# Editing a minibinder against a Rickettsiaceae single-stranded DNA-binding protein

The target is a single-stranded DNA-binding protein from Rickettsiaceae: MALGLNKVSLIGNVGHDPEIRVTQQDNREFATFWFATTETWRDKNTGEKRENTEWHRIAVFGEGLVEIVRNYTKKGTKLYLEGSLRTRKFTDAATGQERHSTEVVLQGHSVLILLDSKKKDLGFSENASSPTSNGPTQNSIDDEVPF

The starting design is an 84-residue helical minibinder: SPHYANANLFLSVLGGMPPEERDRYVEKQDFSPRQKAVIKRAFRDPRSRRVRRALASFAEDPSLSPELRRFFRRLLEIVRLIGQ

A model of the two together, with the target as the first chain:
């Protein structure tokens, strides 16, 4: 079979505290949550700030990734995610109609990175413009080996 | 095999830690001092051109193992996306 690629990268915010559930088939834990990605731009005609938010259903499998979600993510947490699309078909029990649900799935080979949702960059002090501190006052970026 | 042999898994381990815990974890790993500094900075300041150039240099450094070059290449790719 020719190789296919099914890869999704998202940067956004967790929409509510993740839920931990258990698969029926082998009783393994997985985490699930809604995840918001927001684009902003200015309208060229009016100068007005505009936004578009897309919501994605995330399913996280794999013991290590589930523990990261359990211990370090909550509503509002900013994440970088790499996963794959999965569309499930199911029959709606109330109507009998076939329905589709598309999710982004993270598994043991996927990537999940916590991002700083408040601020950035204070870790990099001015390079040469404030070199003076007599010694390290804290274990900040100033302690790092130059590169 | 080394911890970075599965680059995506190792990136998730690093990225799933709070910054201070991640810094301490990186300091314990078998990296050169310069590599440690770049890895820690990459997560804290992904927009830095100095960080991106250093990652690119590691990703192409023939003295590093293929696994380590792949780790730095993957980190560079992610840093570019995060720092857009």
């Amino acid at each position: 079979m020719a190789l296919g690629l099914n890869k999704v990268s998202l940067i956004g915010n967790v929409g509510h505290d993740p839920e931990i559930r258990v698969t029926q088939q082998d009783n393994r834990e997985f985490a699930t949550f809604w995840f918001a990605t927001t684009e902003t731009w200015r309208d060229k005609n009016t100068g007005e700030k505009r936004e578009n938010t897309e919501w994605h259903r995330i399913a996280v499998f794999g013991e290590g990734l589930v523990e990261i979600v359990r211990n370090y993510t909550k509503k509002g947490t900013k994440l970088y995610l790499e996963g794959s699309l999965r569309t499930r078909k199911f029959t709606d029990a109330a109507t009998g109609q076939e329905r589709h649900s598309t999710e982004v799935v993270l598994q043991g080979h996927s990537v999940l990175i916590l991002l700083d949702s408040k601020k950035k960059d204070l870790g990099f002090s001015e390079n040469a413009s404030s070199p003076t501190s007599n010694g390290p006052t804290q274990n900040s970026i100033d302690d790092e080996v130059p590169f | 095999s080394p911890h970075y042999a599965n680059a995506n898994l190792f990136l998730s381990v690093l990225g799933g830690m709070p910054p201070e815990e991640r810094d301490r974890y990186v300091e314990k790993q078998d990296f050169s001092p310069r590599q440690k500094a770049v890895i820690k900075r990459a997560f804290r300041d992904p927009r830095s051109r100095r960080v991106r150039r250093a990652l690119a240099s590691f990703a192409e450094d023939p003295s590093l193992s293929p696994e380590l070059r792949r780790f730095f290449r993957r980190l560079l790719e992610i840093v570019r996306l995060i720092g857009q």

The site spans a target helix (L65, I68, Y72), strand residues Y80, E82 and V111 to L114, and the adjoining loops. Binder helix 1 hydrogen-bonds to the target backbone between H109 and L114, while helix 5 covers Y80 and I113. Helix 3 initially also meets the target's tail at V145 and F147.

All structures and binding effects here are computed, not measured. Each step edits the working design, the best so far, and is discarded unless it improves on it. Edits come in pairs, so individual contributions are inferences.

## Step 1: E20R and L81I

According to the structural model, E20R with L81I increases binding. Binder position 20, in helix 2, has no lasting target contact either way, and I81 in helix 5 rests against target Y80 as leucine did. The gains appear elsewhere: binder N6 hydrogen-bonds to the target's G108 backbone, L9 meets target L65, and S12 settles against target L112. Neither edit directly explains this. Both carry forward.

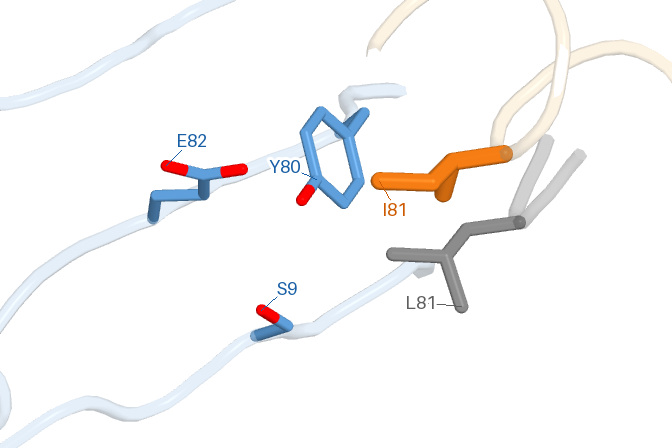
L81I near target S9, Y80 and E82, with the old side chain gray, the new one orange and target residues blue. The close-ups each come from a single predicted structure, whose polar contacts are dashed; some don't hold up in repeat predictions, and the text doesn't count them.

## Step 2: E21I and I78E

The predicted effect of E21I and I78E is strongly unfavorable. Binder E21 lay against target Y72 and I78 against target Y80, but the variant has no reliable placement. Putting a carboxylate on a largely hydrophobic strand surface is a plausible cause.

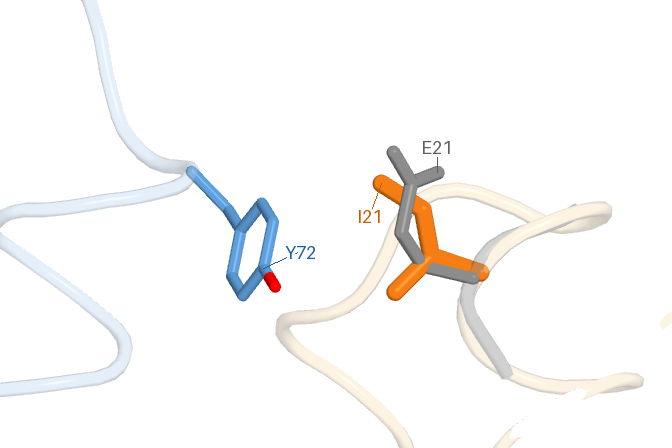
E21I laid onto the earlier pose, beside target Y72.

## Step 3: N8Q and M17Q

Our calculations indicate that N8Q with M17Q strongly disfavors complex formation. In helix 1, the longer Q8 still touches target V111 but loses the hydrogen bond to the H109 backbone. In the following binder loop, Q17 gives up methionine's packing against target I68 and Y72, probably being too polar for that patch. The contacts gained in step 1 also disappear.

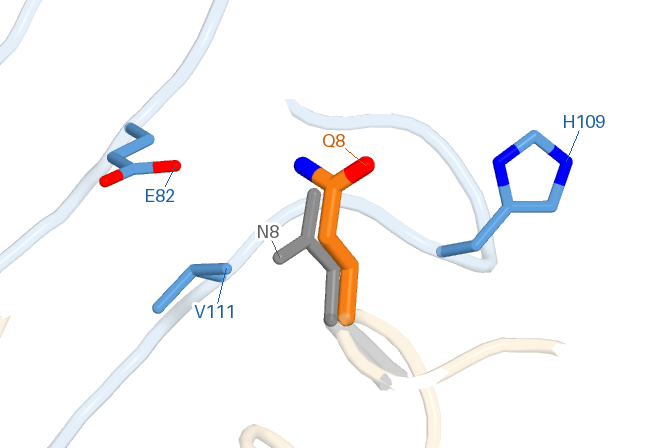
N8Q near target E82, H109 and V111, with the old binder laid onto the new pose.

## Step 4: S12F and P18L

In the model, S12F with P18L sharply decreases binding. Binder F12 reaches target L65 and I68 but cannot make serine's hydrogen bonds to the S110 and L112 backbone. Binder L18 keeps proline's contact with target Y72, so the missing hydroxyl is the likelier problem.

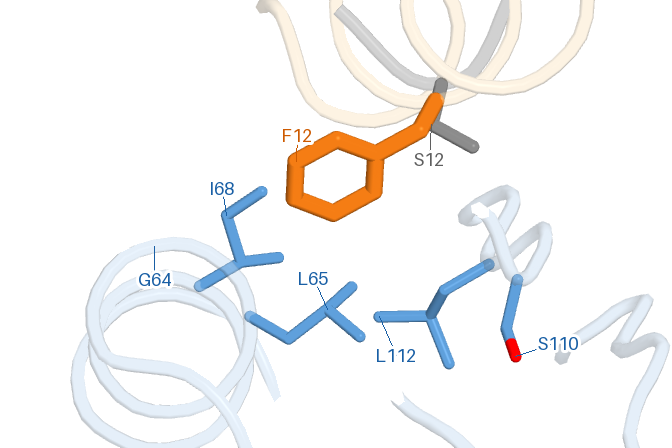
S12F near target L65, I68, S110 and L112, with the old binder laid onto the new pose.

## Step 5: G16I and M17V

For G16I and M17V, the computed effect is very unfavorable. Binder G16, at the end of helix 1, only skimmed the target. Isoleucine there presses against target I68, Y72 and L114, but the pose shifts, V17 loses methionine's contacts, and binder P18 leaves Y72. The added bulk seems to displace existing packing.

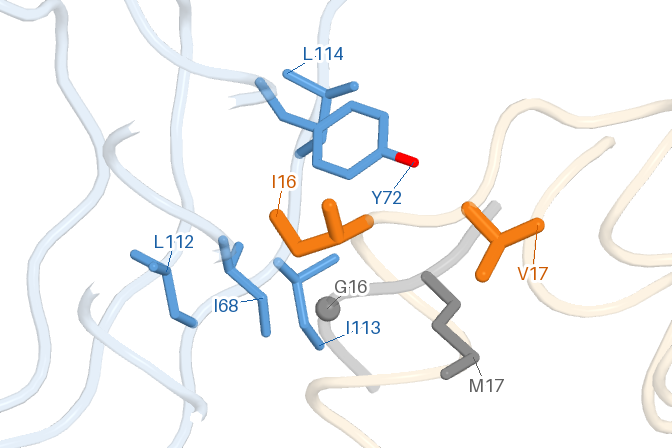
G16I and M17V near target I68, Y72 and L114.

## Step 6: L9Y and P18S

The calculations suggest that L9Y with P18S disfavors binding. Binder Y9 meets target G64 instead of L65, and S18 leaves target Y72, as do binder M17 and E21. Proline may both cover that ring and hold the loop in shape.

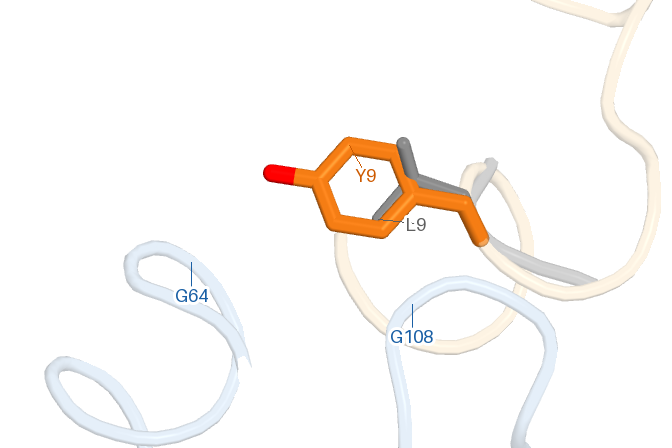
L9Y near target G64 and G108, with the old binder laid onto the new pose.

## Step 7: V13I and F43S

The model has V13I with F43S decreasing binding. Binder position 13 only grazes target I68 with either residue. In helix 3, S43 loses phenylalanine's contact with target I113, and several contacts around helix 1 go too. Uncovering I113 looks like the larger cost.

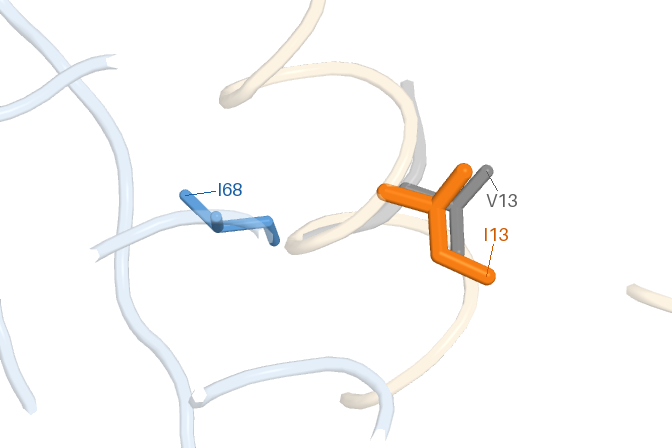
V13I beside target I68, with the old binder laid onto the new pose.

## Step 8: L11T and F43Y

The expected effect of L11T and F43Y is strongly unfavorable. Binder position 11 remains at the fringe of the target strand, and Y43 still covers target I113. The contacts don't explain the drop, though either new hydroxyl could be poorly accommodated.

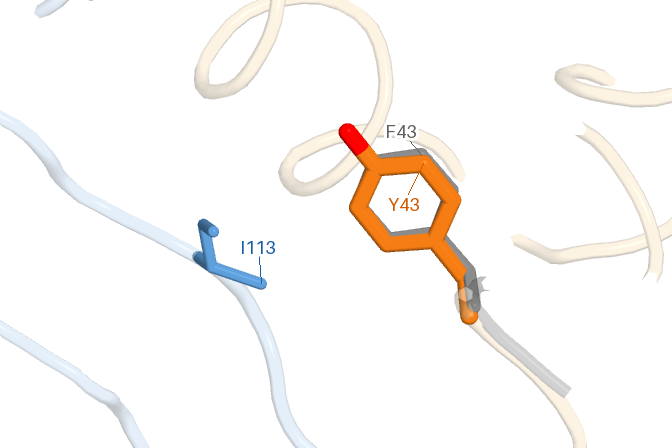
F43Y beside target I113.

## Step 9: N8S and V13I

Our calculations indicate that N8S with V13I favors complex formation. Binder S8 gives up target V111 but keeps the H109 contact and backbone hydrogen bond, while I13 now sits firmly against target I68. Binder R74 also no longer lies close to the like-charged target K7. V13I appeared in step 7 without this packing, so its value may depend on context. Both edits join the working design.

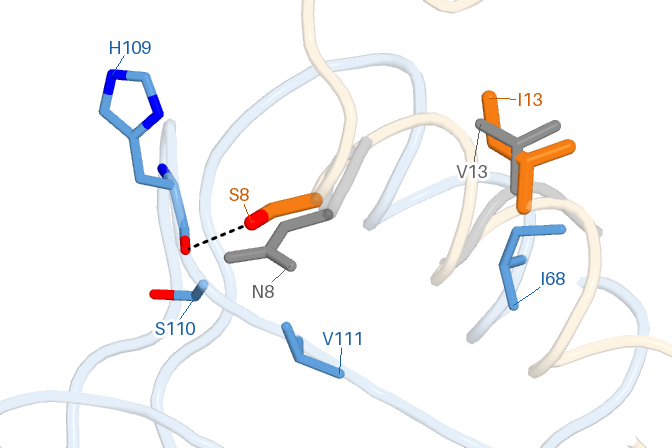
N8S and V13I near target I68, H109, S110 and V111.

## Step 10: S8Y and S12D

According to the model, S8Y with S12D greatly decreases binding, leaving no dependable pose. Both binder serines hydrogen-bonded to the target backbone. Tyrosine is probably too large for that role, and aspartate brings a charge and no donor.

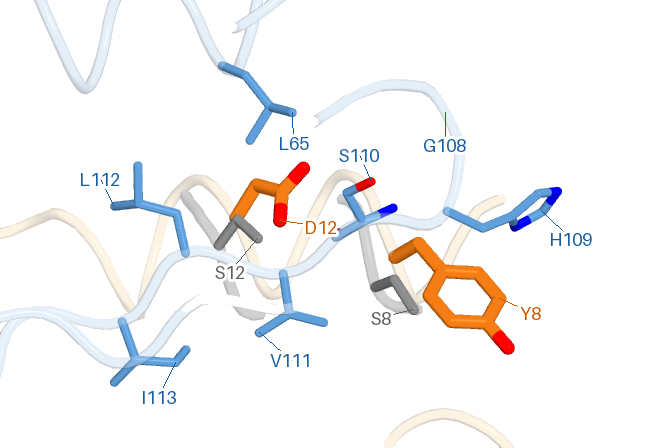
S8Y and S12D laid onto the earlier pose, along target G108 to I113.

## Step 11: S12V and E21K

The predicted effect of S12V and E21K is very unfavorable. Binder V12 loses the bonds to target S110 and L112, the pose shifts, and S8 separates from target H109. Binder K21 still hydrogen-bonds to target Y72, though without packing against it. Even a small hydrophobe seems unable to replace S12.

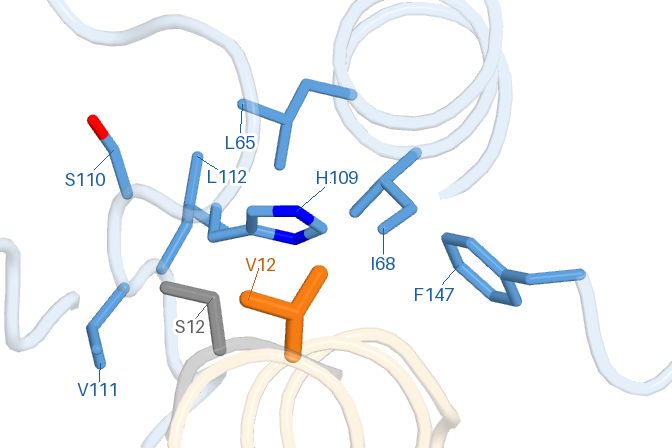
S12V near target H109, S110, V111 and L112.

## Step 12: I13V and I78R

The calculations suggest that I13V with I78R strongly disfavors the complex, whose arrangement becomes uncertain. Binder I13 covered target I68, and I78 covered target V111 and I113. Valine at 13 was compatible with earlier poses, so suspicion falls on the charge at 78.

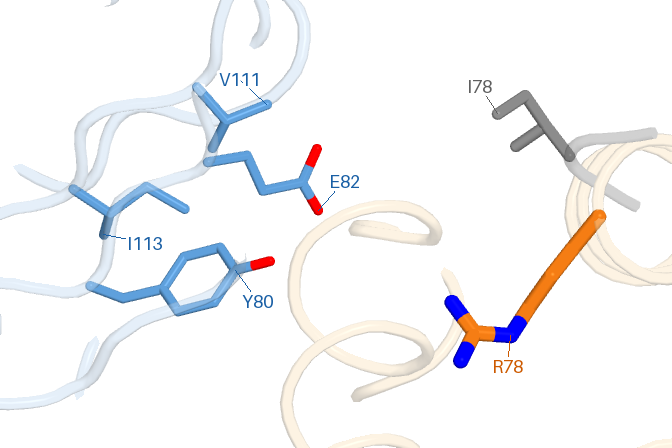
I78R near target Y80, E82, V111 and I113.

## Step 13: F43D and R74Y

In the model, F43D with R74Y sharply reduces binding, and no trustworthy pose emerges. Binder D43 puts a charge where phenylalanine covered target I113, and Y74 cannot make arginine's salt bridge from helix 5 to target E82. Either could be responsible.

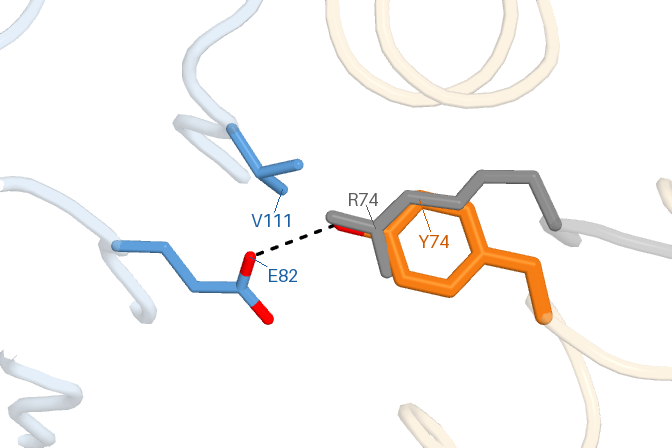
R74Y near target E82 and V111.

## Step 14: R74K and I78K

For R74K and I78K, the computed effect is strongly unfavorable, and the docking is unresolved. Lysine at binder position 74 could in principle still pair with target E82. At 78 it again brings charge to target V111 and I113, the more likely problem.

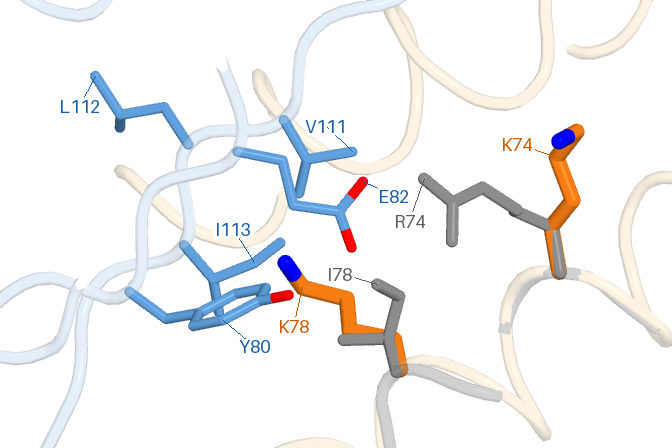
R74K and I78K laid onto the earlier pose, near target Y80, E82, V111 and I113.

## Step 15: G16W and E21W

Our calculations indicate that G16W with E21W heavily disfavors binding. Binder W16 touches a broad patch including target I68, Y72, L79 and L114. However, the pose shifts, binder M17 and W21 leave Y72, and S12 loses its bond to target S110. As in step 5, bulk at 16 appears to come at its neighbors' expense.

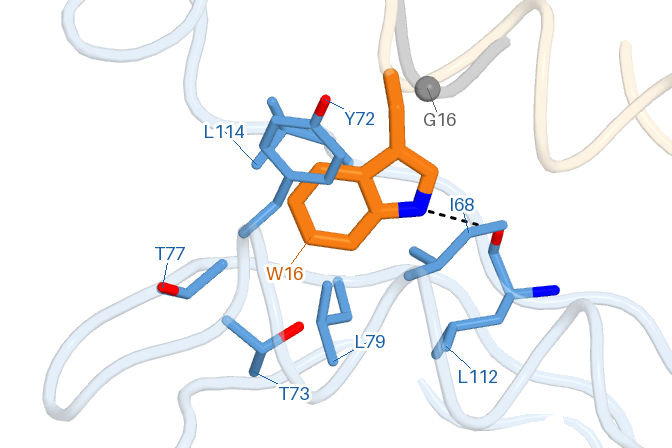
G16W near target I68, Y72, L79 and L114, with the old binder laid onto the new pose.

## Step 16: R22F and I78A

The model has R22F with I78A greatly decreasing binding. Binder F22, in helix 2, finds target K118, where arginine had no regular partner. Binder A78 hardly reaches the strands, and M17 loses target I68 and Y72. Position 78 seems to need size as well as hydrophobicity.

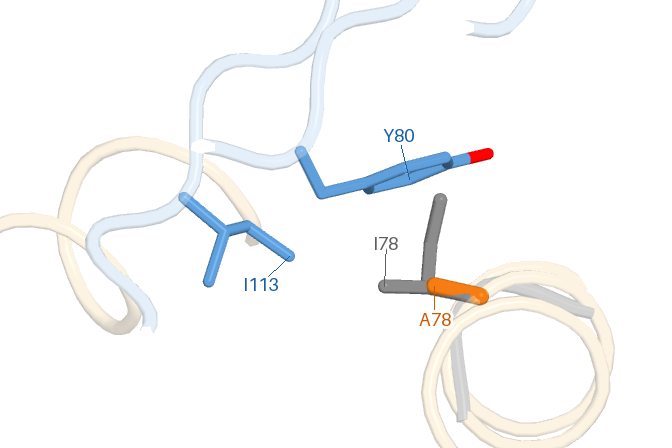
I78A near target Y80 and I113, with the old binder laid onto the new pose.

## Step 17: S8I and R74E

The expected effect of S8I and R74E is very unfavorable, with no credible pose. Binder I8 has no hydroxyl to offer the target's H109 backbone, and E74 would likely repel target E82, arginine's former partner.

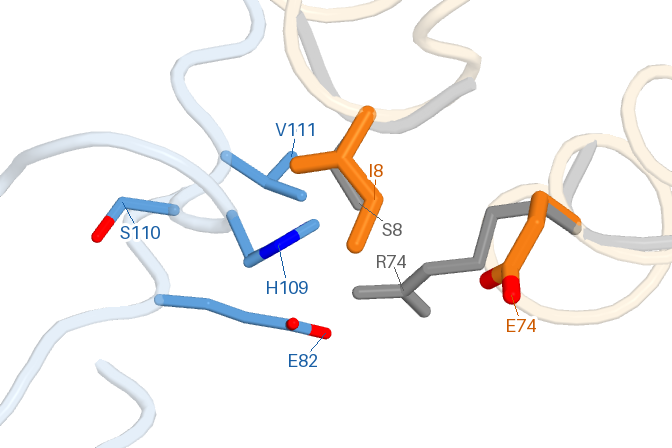
S8I and R74E laid onto the earlier pose, near target E82, H109, S110 and V111.

## Step 18: G16A and P18G

The calculations suggest that G16A with P18G disfavors binding. Binder A16 meets target I68 and Y72, but G18 loses proline's hold on target Y72 and L114, and S12 loses its bond to target S110. Even a methyl may crowd position 16, though a looser loop could also explain this.

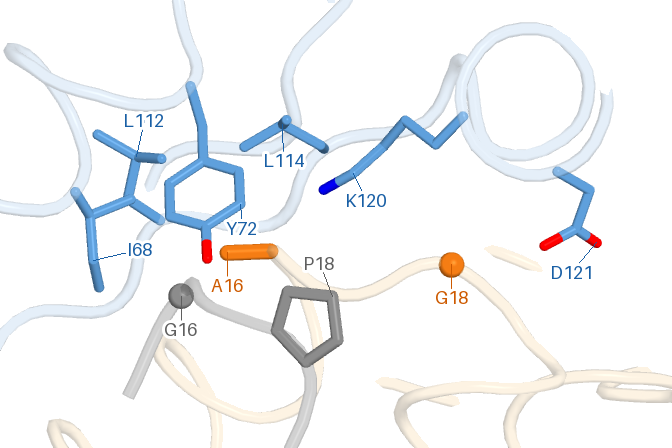
G16A and P18G near target I68, Y72, L114 and K120.

## What this target wants from a binder

The best design comes from step 9 and carries N8S, V13I, E20R and L81I: SPHYANASLFLSILGGMPPRERDRYVEKQDFSPRQKAVIKRAFRDPRSRRVRRALASFAEDPSLSPELRRFFRRLLEIVRIIGQ

It is predicted to bind far better than the start, with a confidently modelled interface that no longer includes the target's tail.

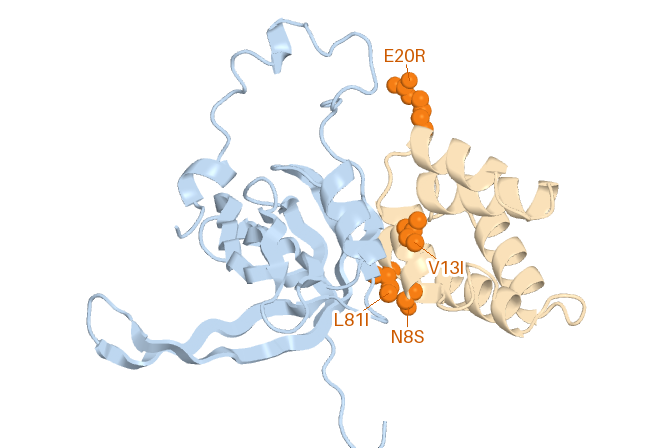
The final complex, with the target pale blue, the binder pale orange and changed side chains as orange spheres.

The predictions favor a close fit between binder helix 1 and the target backbone. That means a small hydrogen-bonding residue at 8 for target H109, serine at 12 for S110 and L112, and glycine at 16, next to the backbone bond from binder G15 to target L114.

Around that, they favor nonpolar packing. Binder L9, I13, M17 and P18 cover target L65, I68 and Y72, while binder F43, I78, I81 and I82 cover target Y80, V111, I113 and L115. Binder E21 adds a hydrogen bond to target Y72, and R74 a salt bridge to target E82.

Judging from these paired edits, avoid charge or a much smaller side chain at 43 and 78, bulk at 8 and 16, and replacing S12. New contacts are a poor guide when they displace the backbone hydrogen bonds or the packing around target Y72.